The target is an NAD(P)H-dependent oxidoreductase from Bacillaceae.

Target sequence: MDRILVINGGMPKGGRTELLTRYIARQYNFDYIDINKADLPLLTGEENQWQLPAVVNFKEKIRLSAGIILISPEYHGGMTGALKNTLDFLTSEELEYKPVALVATAGGGKGGINCLNNMRTVMRGFYANVIPKQIVLDPECFNYDDGTLWEESAKLVDDMVQELLMFVKISSNIIAKM

Starting minibinder: NREAIERAARQARQEIDDAKDQAQEEYEEESGGGFDEELRRELQDEVSREALKILLATAALAEELS

Predicted structure:
Amino acid sequence: MDRILVINGGMPKGGRTELLTRYIARQYNFDYIDINKADLPLLTGEENQWQLPAVVNFKEKIRLSAGIILISPEYHGGMTGALKNTLDFLTSEELEYKPVALVATAGGGKGGINCLNNMRTVMRGFYANVIPKQIVLDPECFNYDDGTLWEESAKLVDDMVQELLMFVKISSNIIAKM
Amino acid sequence: NREAIERAARQARQEIDDAKDQAQEEYEEESGGGFDEELRRELQDEVSREALKILLATAALAEELS
């Protein structure tokens, strides 16, 4: 069946993006990867990098997914550098037509919007299909006692997930006819 | 015709992305560059409805051409 992949672009272990990634994966039975554990090197452009098992495995996991939830904290108006480096191993082969939902975590107020825009620009470069619903989650959105989200934030995530699943269902039918 | 279906899918992605760009521009103009969560949600919902129409039309065309 269609497989959704949650990508945790955050670096600190035990941070909010990890908590969010685990929450979504648990709630919806989705797969996930943590970029801080993906074991990919800094991209240098050398041809031998493309044969590295970690690179091959990452590209294949993306290619096989039917949709993606991309999560990053906002670092200086964008996604984390580690996430961007990891994504730079991909091409349109893995991402063209693929529905992608974007989520940023921020420090409060309006910070994550720039990260969302940065991620959308990068996904546009891969010809991915970024869904309209997107989310910024501030620290107060999290229930740290049980690793969940407070009700209003959980509703926003659910709305986004339902839209993503609808995009995946329709897009899969189109892609199957190619 | 497989090539025509691919063109339609690329056009749909572009139209959805253009709708998101337009909504972002409208948000920035109406909010004055500030933060207005209600306005952002309303514009996002409008894009969601438009995007669904675009995807469904593309799926219908792909079915006819397949």

Every structure and outcome here is computed by a predictive model, not measured.

What does the swap A4E do to the starting design's binding?

Prediction: It greatly impairs binding. The binder's Ala4, in helix 1, has no steady contact with the target, yet with glutamate there the model finds no reliable complex. The contacts do not explain this.

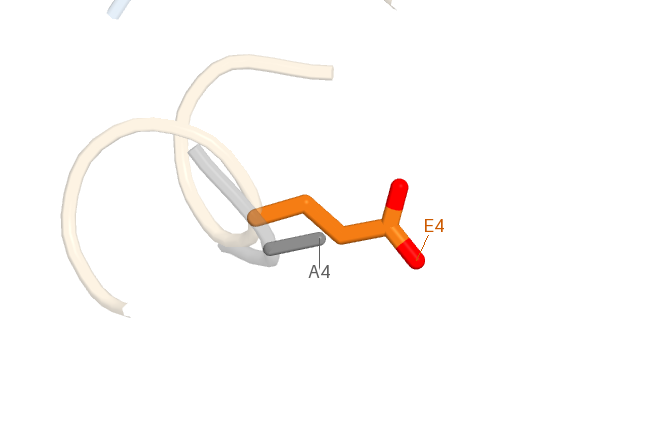
A4E overlaid on the earlier pose, with the old side chain gray and the new one orange; target residues would be blue, but none is near enough. In every panel, a dashed line is a polar contact in that particular model; the text counts only contacts that most of the models share.

Evaluate D45P: better binder, worse binder, or equivalent?

Prediction: Much worse binder. Asp45, in binder helix 2, forms a salt bridge with the target's Lys133, and the variant cannot be placed with confidence. Proline removes the charge and a backbone hydrogen-bond donor, so it probably costs the bridge and distorts the helix.

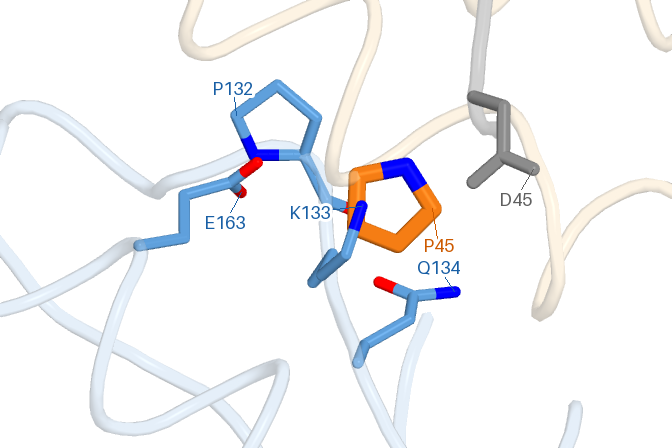
D45P overlaid on the earlier pose, near target Lys133 and Glu163.

Is R40K something I'd regret ordering, binding-wise?

Prediction: Probably; binding gets far worse. Arg40, in binder helix 2, rests against the target's Ile113, while the lysine variant has no dependable pose. Lysine keeps the charge, so the loss of arginine's broad, flat end may be what matters.

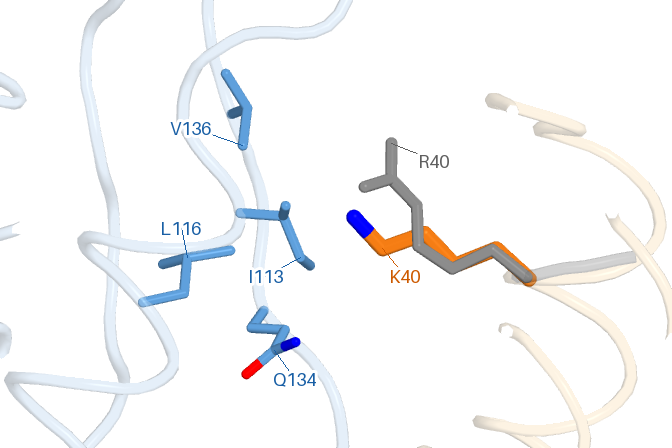
R40K with target Ile113, Leu116, Gln134 and Val136.

Would you keep the E6L variant or drop it?

Prediction: Drop it; binding suffers. Glutamate and leucine both touch the target's Met178 from helix 1, so the greasier residue finds no new partner. The binder's Glu63 stops packing against target Lys177, but the cause of the decline is unclear.

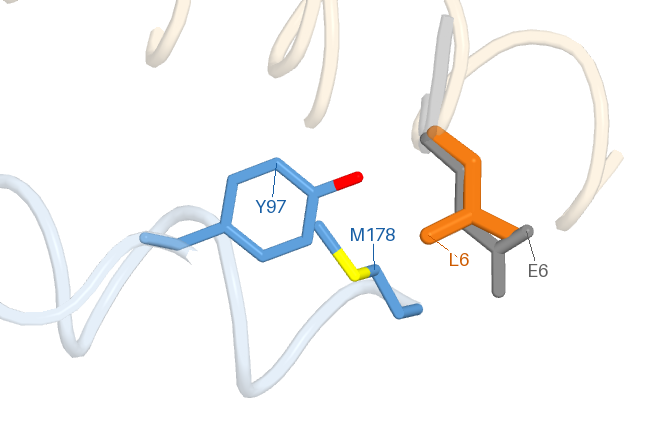
E6L with target Tyr97 and Met178.

Identify the impact of E63F on binding strength.

Prediction: Binding strength decreases sharply. Late in helix 2, the binder's Glu63 lies against the target's Lys177 and forms a salt bridge with it. Phenylalanine cannot pair with that charge, which may be why no convincing complex emerges.

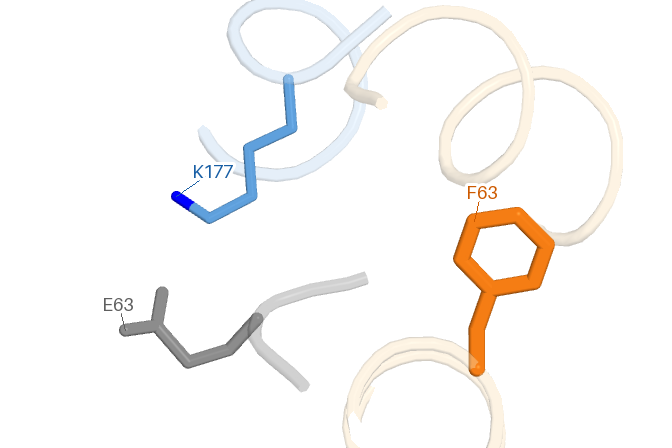
E63F overlaid on the earlier pose, beside target Lys177.

Explain what A62K does to binding.

Prediction: It severely impairs binding. Ala62, in binder helix 2, only grazes the target's Ile174 and Lys177, and the variant's placement is uncertain. A long, positive side chain could crowd the first and repel the second.

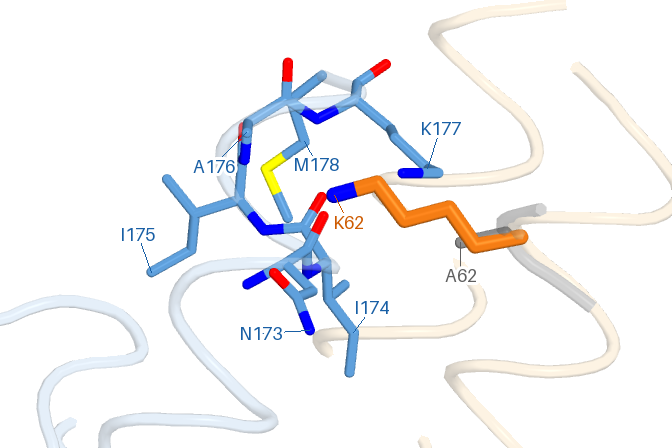
A62K overlaid on the earlier pose, near target Ile174 and Lys177.

Evaluate R40W: better, worse, or equivalent?

Prediction: Better binder. Where arginine meets only the target's Ile113, tryptophan also reaches Leu116, Gln134 and Val136. Its large, flat ring seems to suit this mostly hydrophobic patch. Elsewhere, the binder's Ala51 gains contact with target Phe167, while its Arg10 and Lys20 lose hydrogen bonds to target Tyr97 and the Ile131 backbone, respectively. R40W is carried forward in the running best.

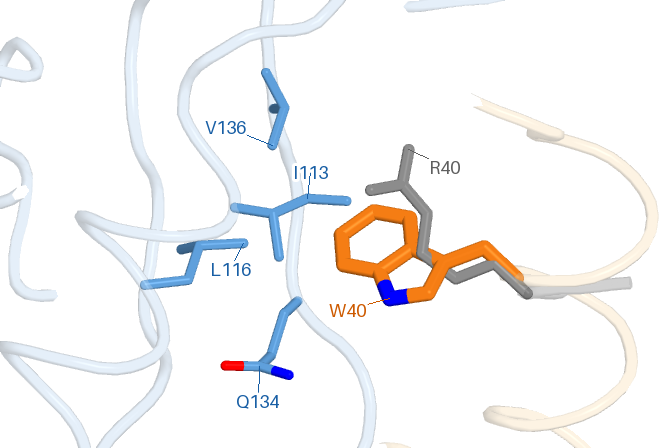
R40W with target Ile113, Leu116, Gln134 and Val136.

Would I regret ordering F35D?

Prediction: Probably; binding gets worse than in the running best. From the loop between the binder's helices, Phe35 leans on the target's Lys110 and Ile113. Aspartate keeps only Lys110, and the binder's Trp40 loses target Leu116. The two rings may work together to cover this nonpolar surface.

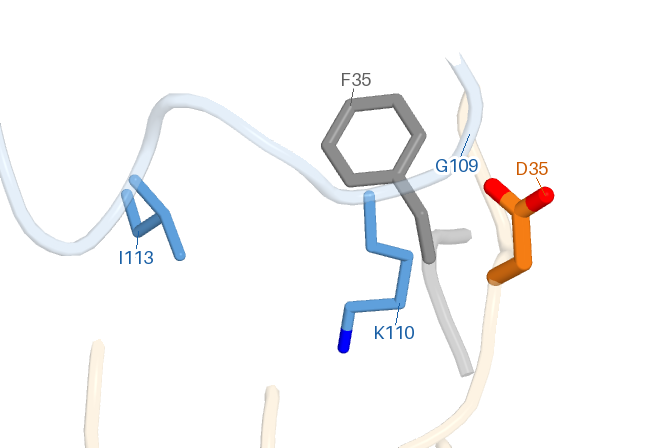
F35D with target Gly109, Lys110 and Ile113.

Would you keep the I16W variant or drop it?

Prediction: Drop it; binding suffers. Ile16, in binder helix 1, brushes the target's Asn129, Val130 and Phe167. Tryptophan settles against Asn129, but the binder's Lys20 loses its hydrogen bond to the Val130 backbone, and its Ala51 loses Phe167. The bulky ring may push neighboring contacts apart.

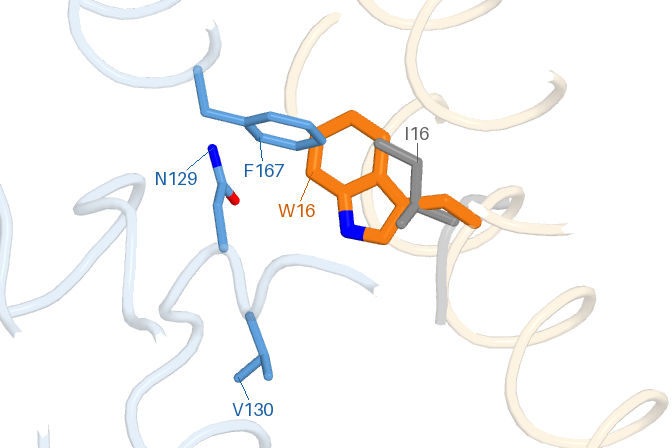
I16W with target Asn129, Val130 and Phe167.

How does L55I affect binding strength?

Prediction: Binding strength is essentially unaffected. Leu55, in binder helix 2, sits against the target's Phe167 and Ile170. Isoleucine keeps both and adds Ile174, while the binder's Ala51 loses Phe167. Either hydrophobic shape appears to fit, and leucine stays.

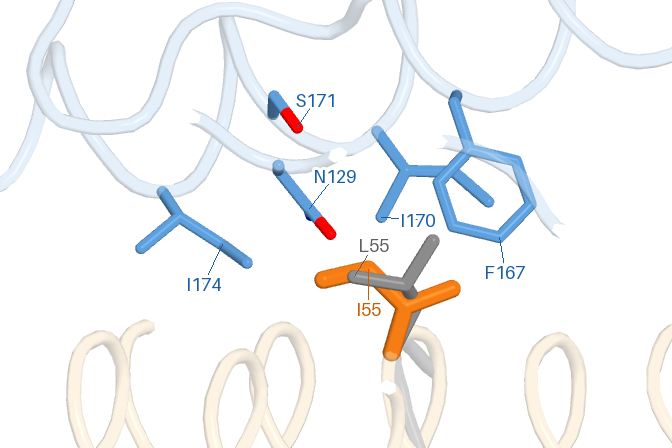
L55I with target Phe167, Ile170 and Ile174.

Explain what R10K does to binding.

Prediction: It leaves binding about the same. Arginine and lysine both lie against the target's Tyr97 from helix 1, so arginine's particular shape seems dispensable here. The swap is not adopted.

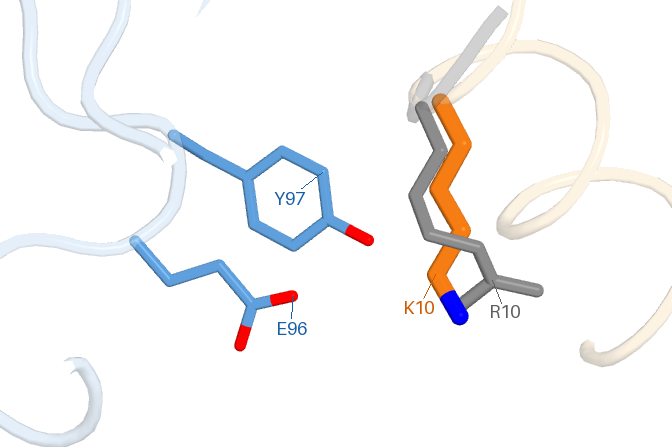
R10K with target Glu96 and Tyr97.

Evaluate E6V: better, worse, or equivalent?

Prediction: Equivalent. Like glutamate, valine touches the target's Met178. The binder's Arg10 gains a salt bridge to target Glu96 and a hydrogen bond to Tyr97, with no net benefit, so Glu6 stays. Neither hydrophobic replacement helps, though leucine, which fares worse, is tested before R40W.

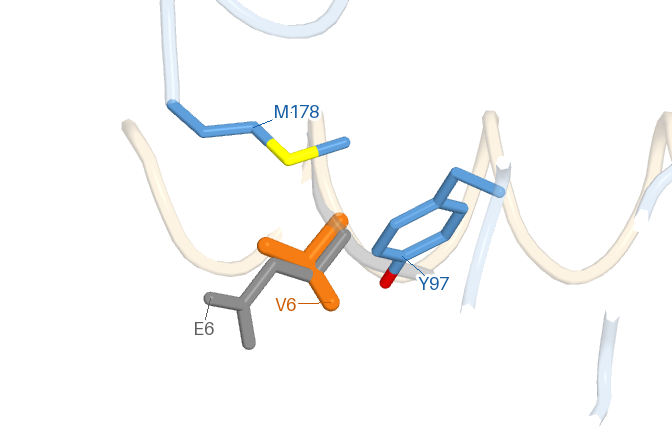
E6V with target Tyr97 and Met178.

Is R10M an order I'd regret?

Prediction: Not really; binding is about unchanged. Methionine drops the charge and makes only glancing contact with the target's Tyr97, where arginine packs. Together with R10K, this suggests that the position contributes little. Arg10 remains.

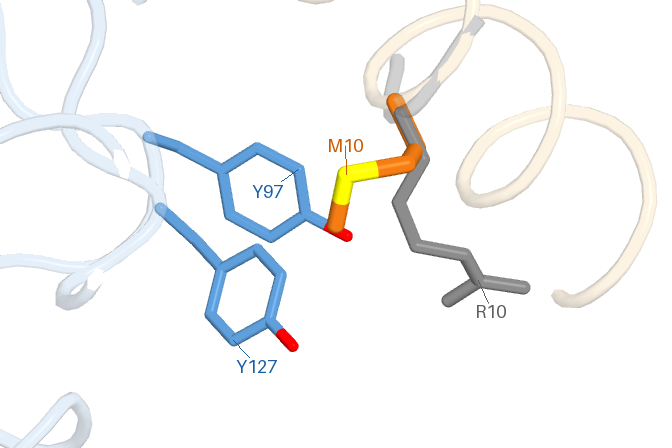
R10M with target Tyr97 and Tyr127.

Would you keep the A51K variant or drop it?

Prediction: Drop it; binding suffers badly. Ala51, in binder helix 2, nestles against the target's Pro132 and Phe167, and lysine leaves no credible pose. This snug, nonpolar spot probably cannot take a long, charged side chain.

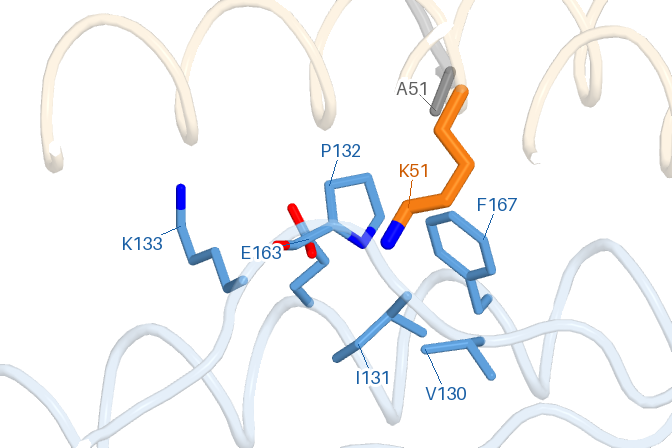
A51K overlaid on the earlier pose, near target Pro132, Lys133 and Phe167.

Identify the impact of A9G on binding strength.

Prediction: Binding strength is largely unaffected. Ala9, in binder helix 1, rests on the target's Tyr97, whereas glycine only skims Tyr97 and Met178. The methyl group apparently adds little, and the running best stands.

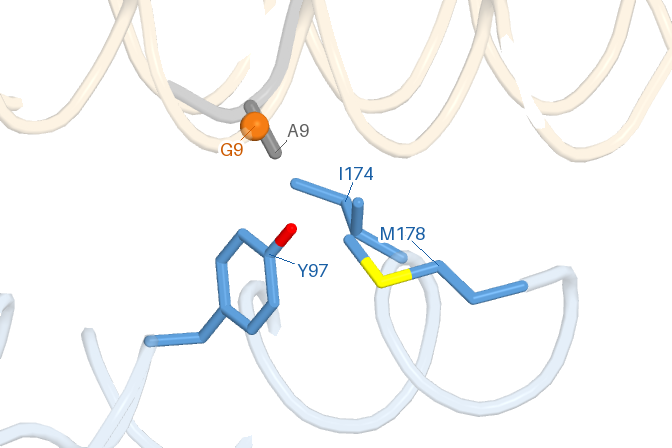
A9G with target Tyr97, Ile174 and Met178.

Explain what K20Q does to binding.

Prediction: It enhances binding. Lys20, in binder helix 1, hydrogen-bonds to the target's Val130 backbone but presses its positive charge close to target Arg120. Neutral glutamine gives up that bond, still lies against Arg120 and hydrogen-bonds to target Arg124. Relief of repulsion is a likely reason for the gain, which comes even though the binder's Asp17 and Asp21 lose their salt bridges to Arg120. The binder's Ile16 also closes on target Phe167. K20Q joins R40W in the running best.

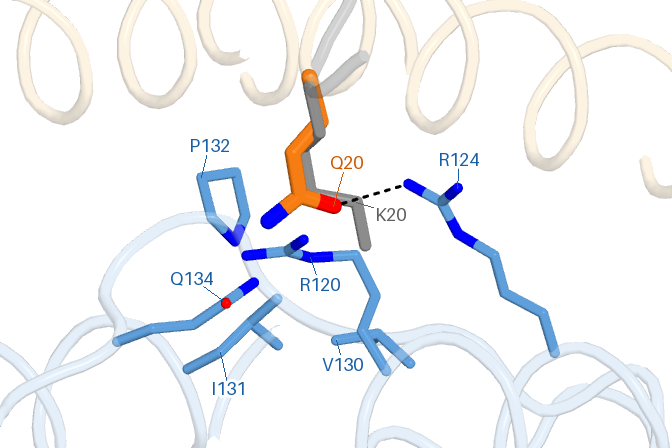
K20Q with target Arg120, Arg124 and Val130.

Evaluate Q24N: better, worse, or equivalent?

Prediction: Equivalent. Gln24, in binder helix 1, has only faint contact with the target's Ile113, Asn117 and Arg120, and the shorter asparagine still brushes the last two. So loose a contact probably matters little, and glutamine is retained.

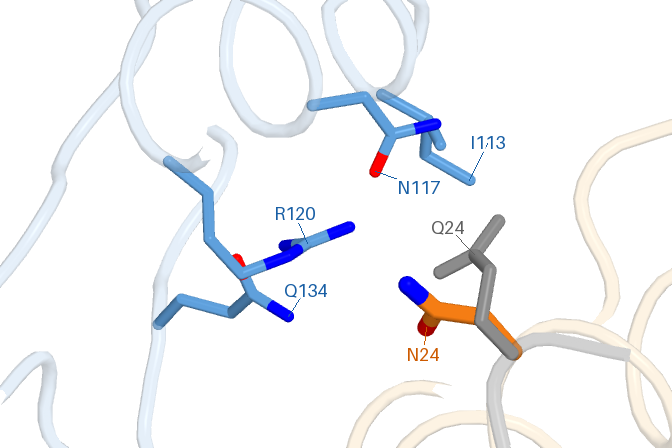
Q24N with target Ile113, Asn117 and Arg120.

Would I regret ordering S66N?

Prediction: Not really; binding is much the same. At the binder's C-terminus, serine and asparagine both touch the target's Lys177. Either small polar residue seems to serve, so serine stays.

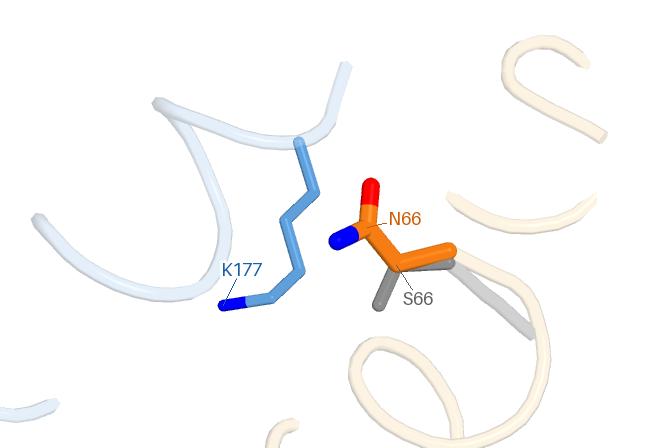
S66N beside target Lys177.

The best design overall carries R40W and K20Q and is predicted to bind far better than the start: NREAIERAARQARQEIDDAQDQAQEEYEEESGGGFDEELWRELQDEVSREALKILLATAALAEELS

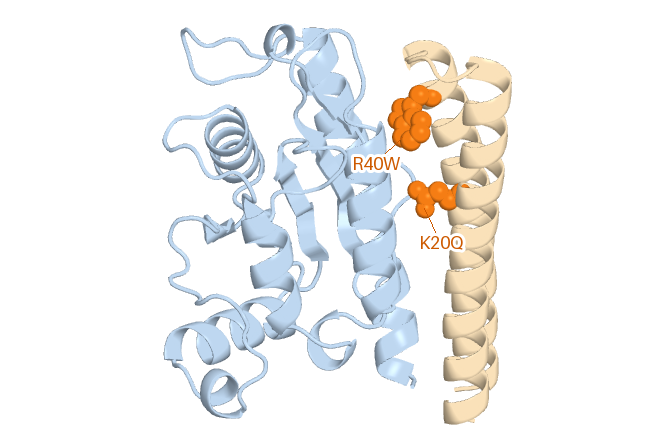
The final complex, with the target pale blue, the binder pale orange and the changed side chains as orange spheres.

For this target, the predictions favor aromatic cover around its Ile113 and Leu116, supplied by the binder's Trp40 and Phe35. They favor a small residue at binder position 51, against target Pro132 and Phe167, and leucine or isoleucine at 55, against Phe167 and Ile170. Near the target's Arg120 and Arg124, neutral glutamine at binder position 20 does better than lysine, with the binder's Asp17 and Asp21 pairing with Arg124 in the model. The acids at binder positions 45 and 63, facing target Lys133 and Lys177, also look worth keeping.

Binder positions 9, 10, 24 and 66 tolerate the swaps tried, and position 6 accepts valine. The predictions argue against lysine at 40, 51 or 62, aspartate at 35, tryptophan at 16, proline at 45, phenylalanine at 63 and, for reasons the contacts leave open, glutamate at 4 and leucine at 6.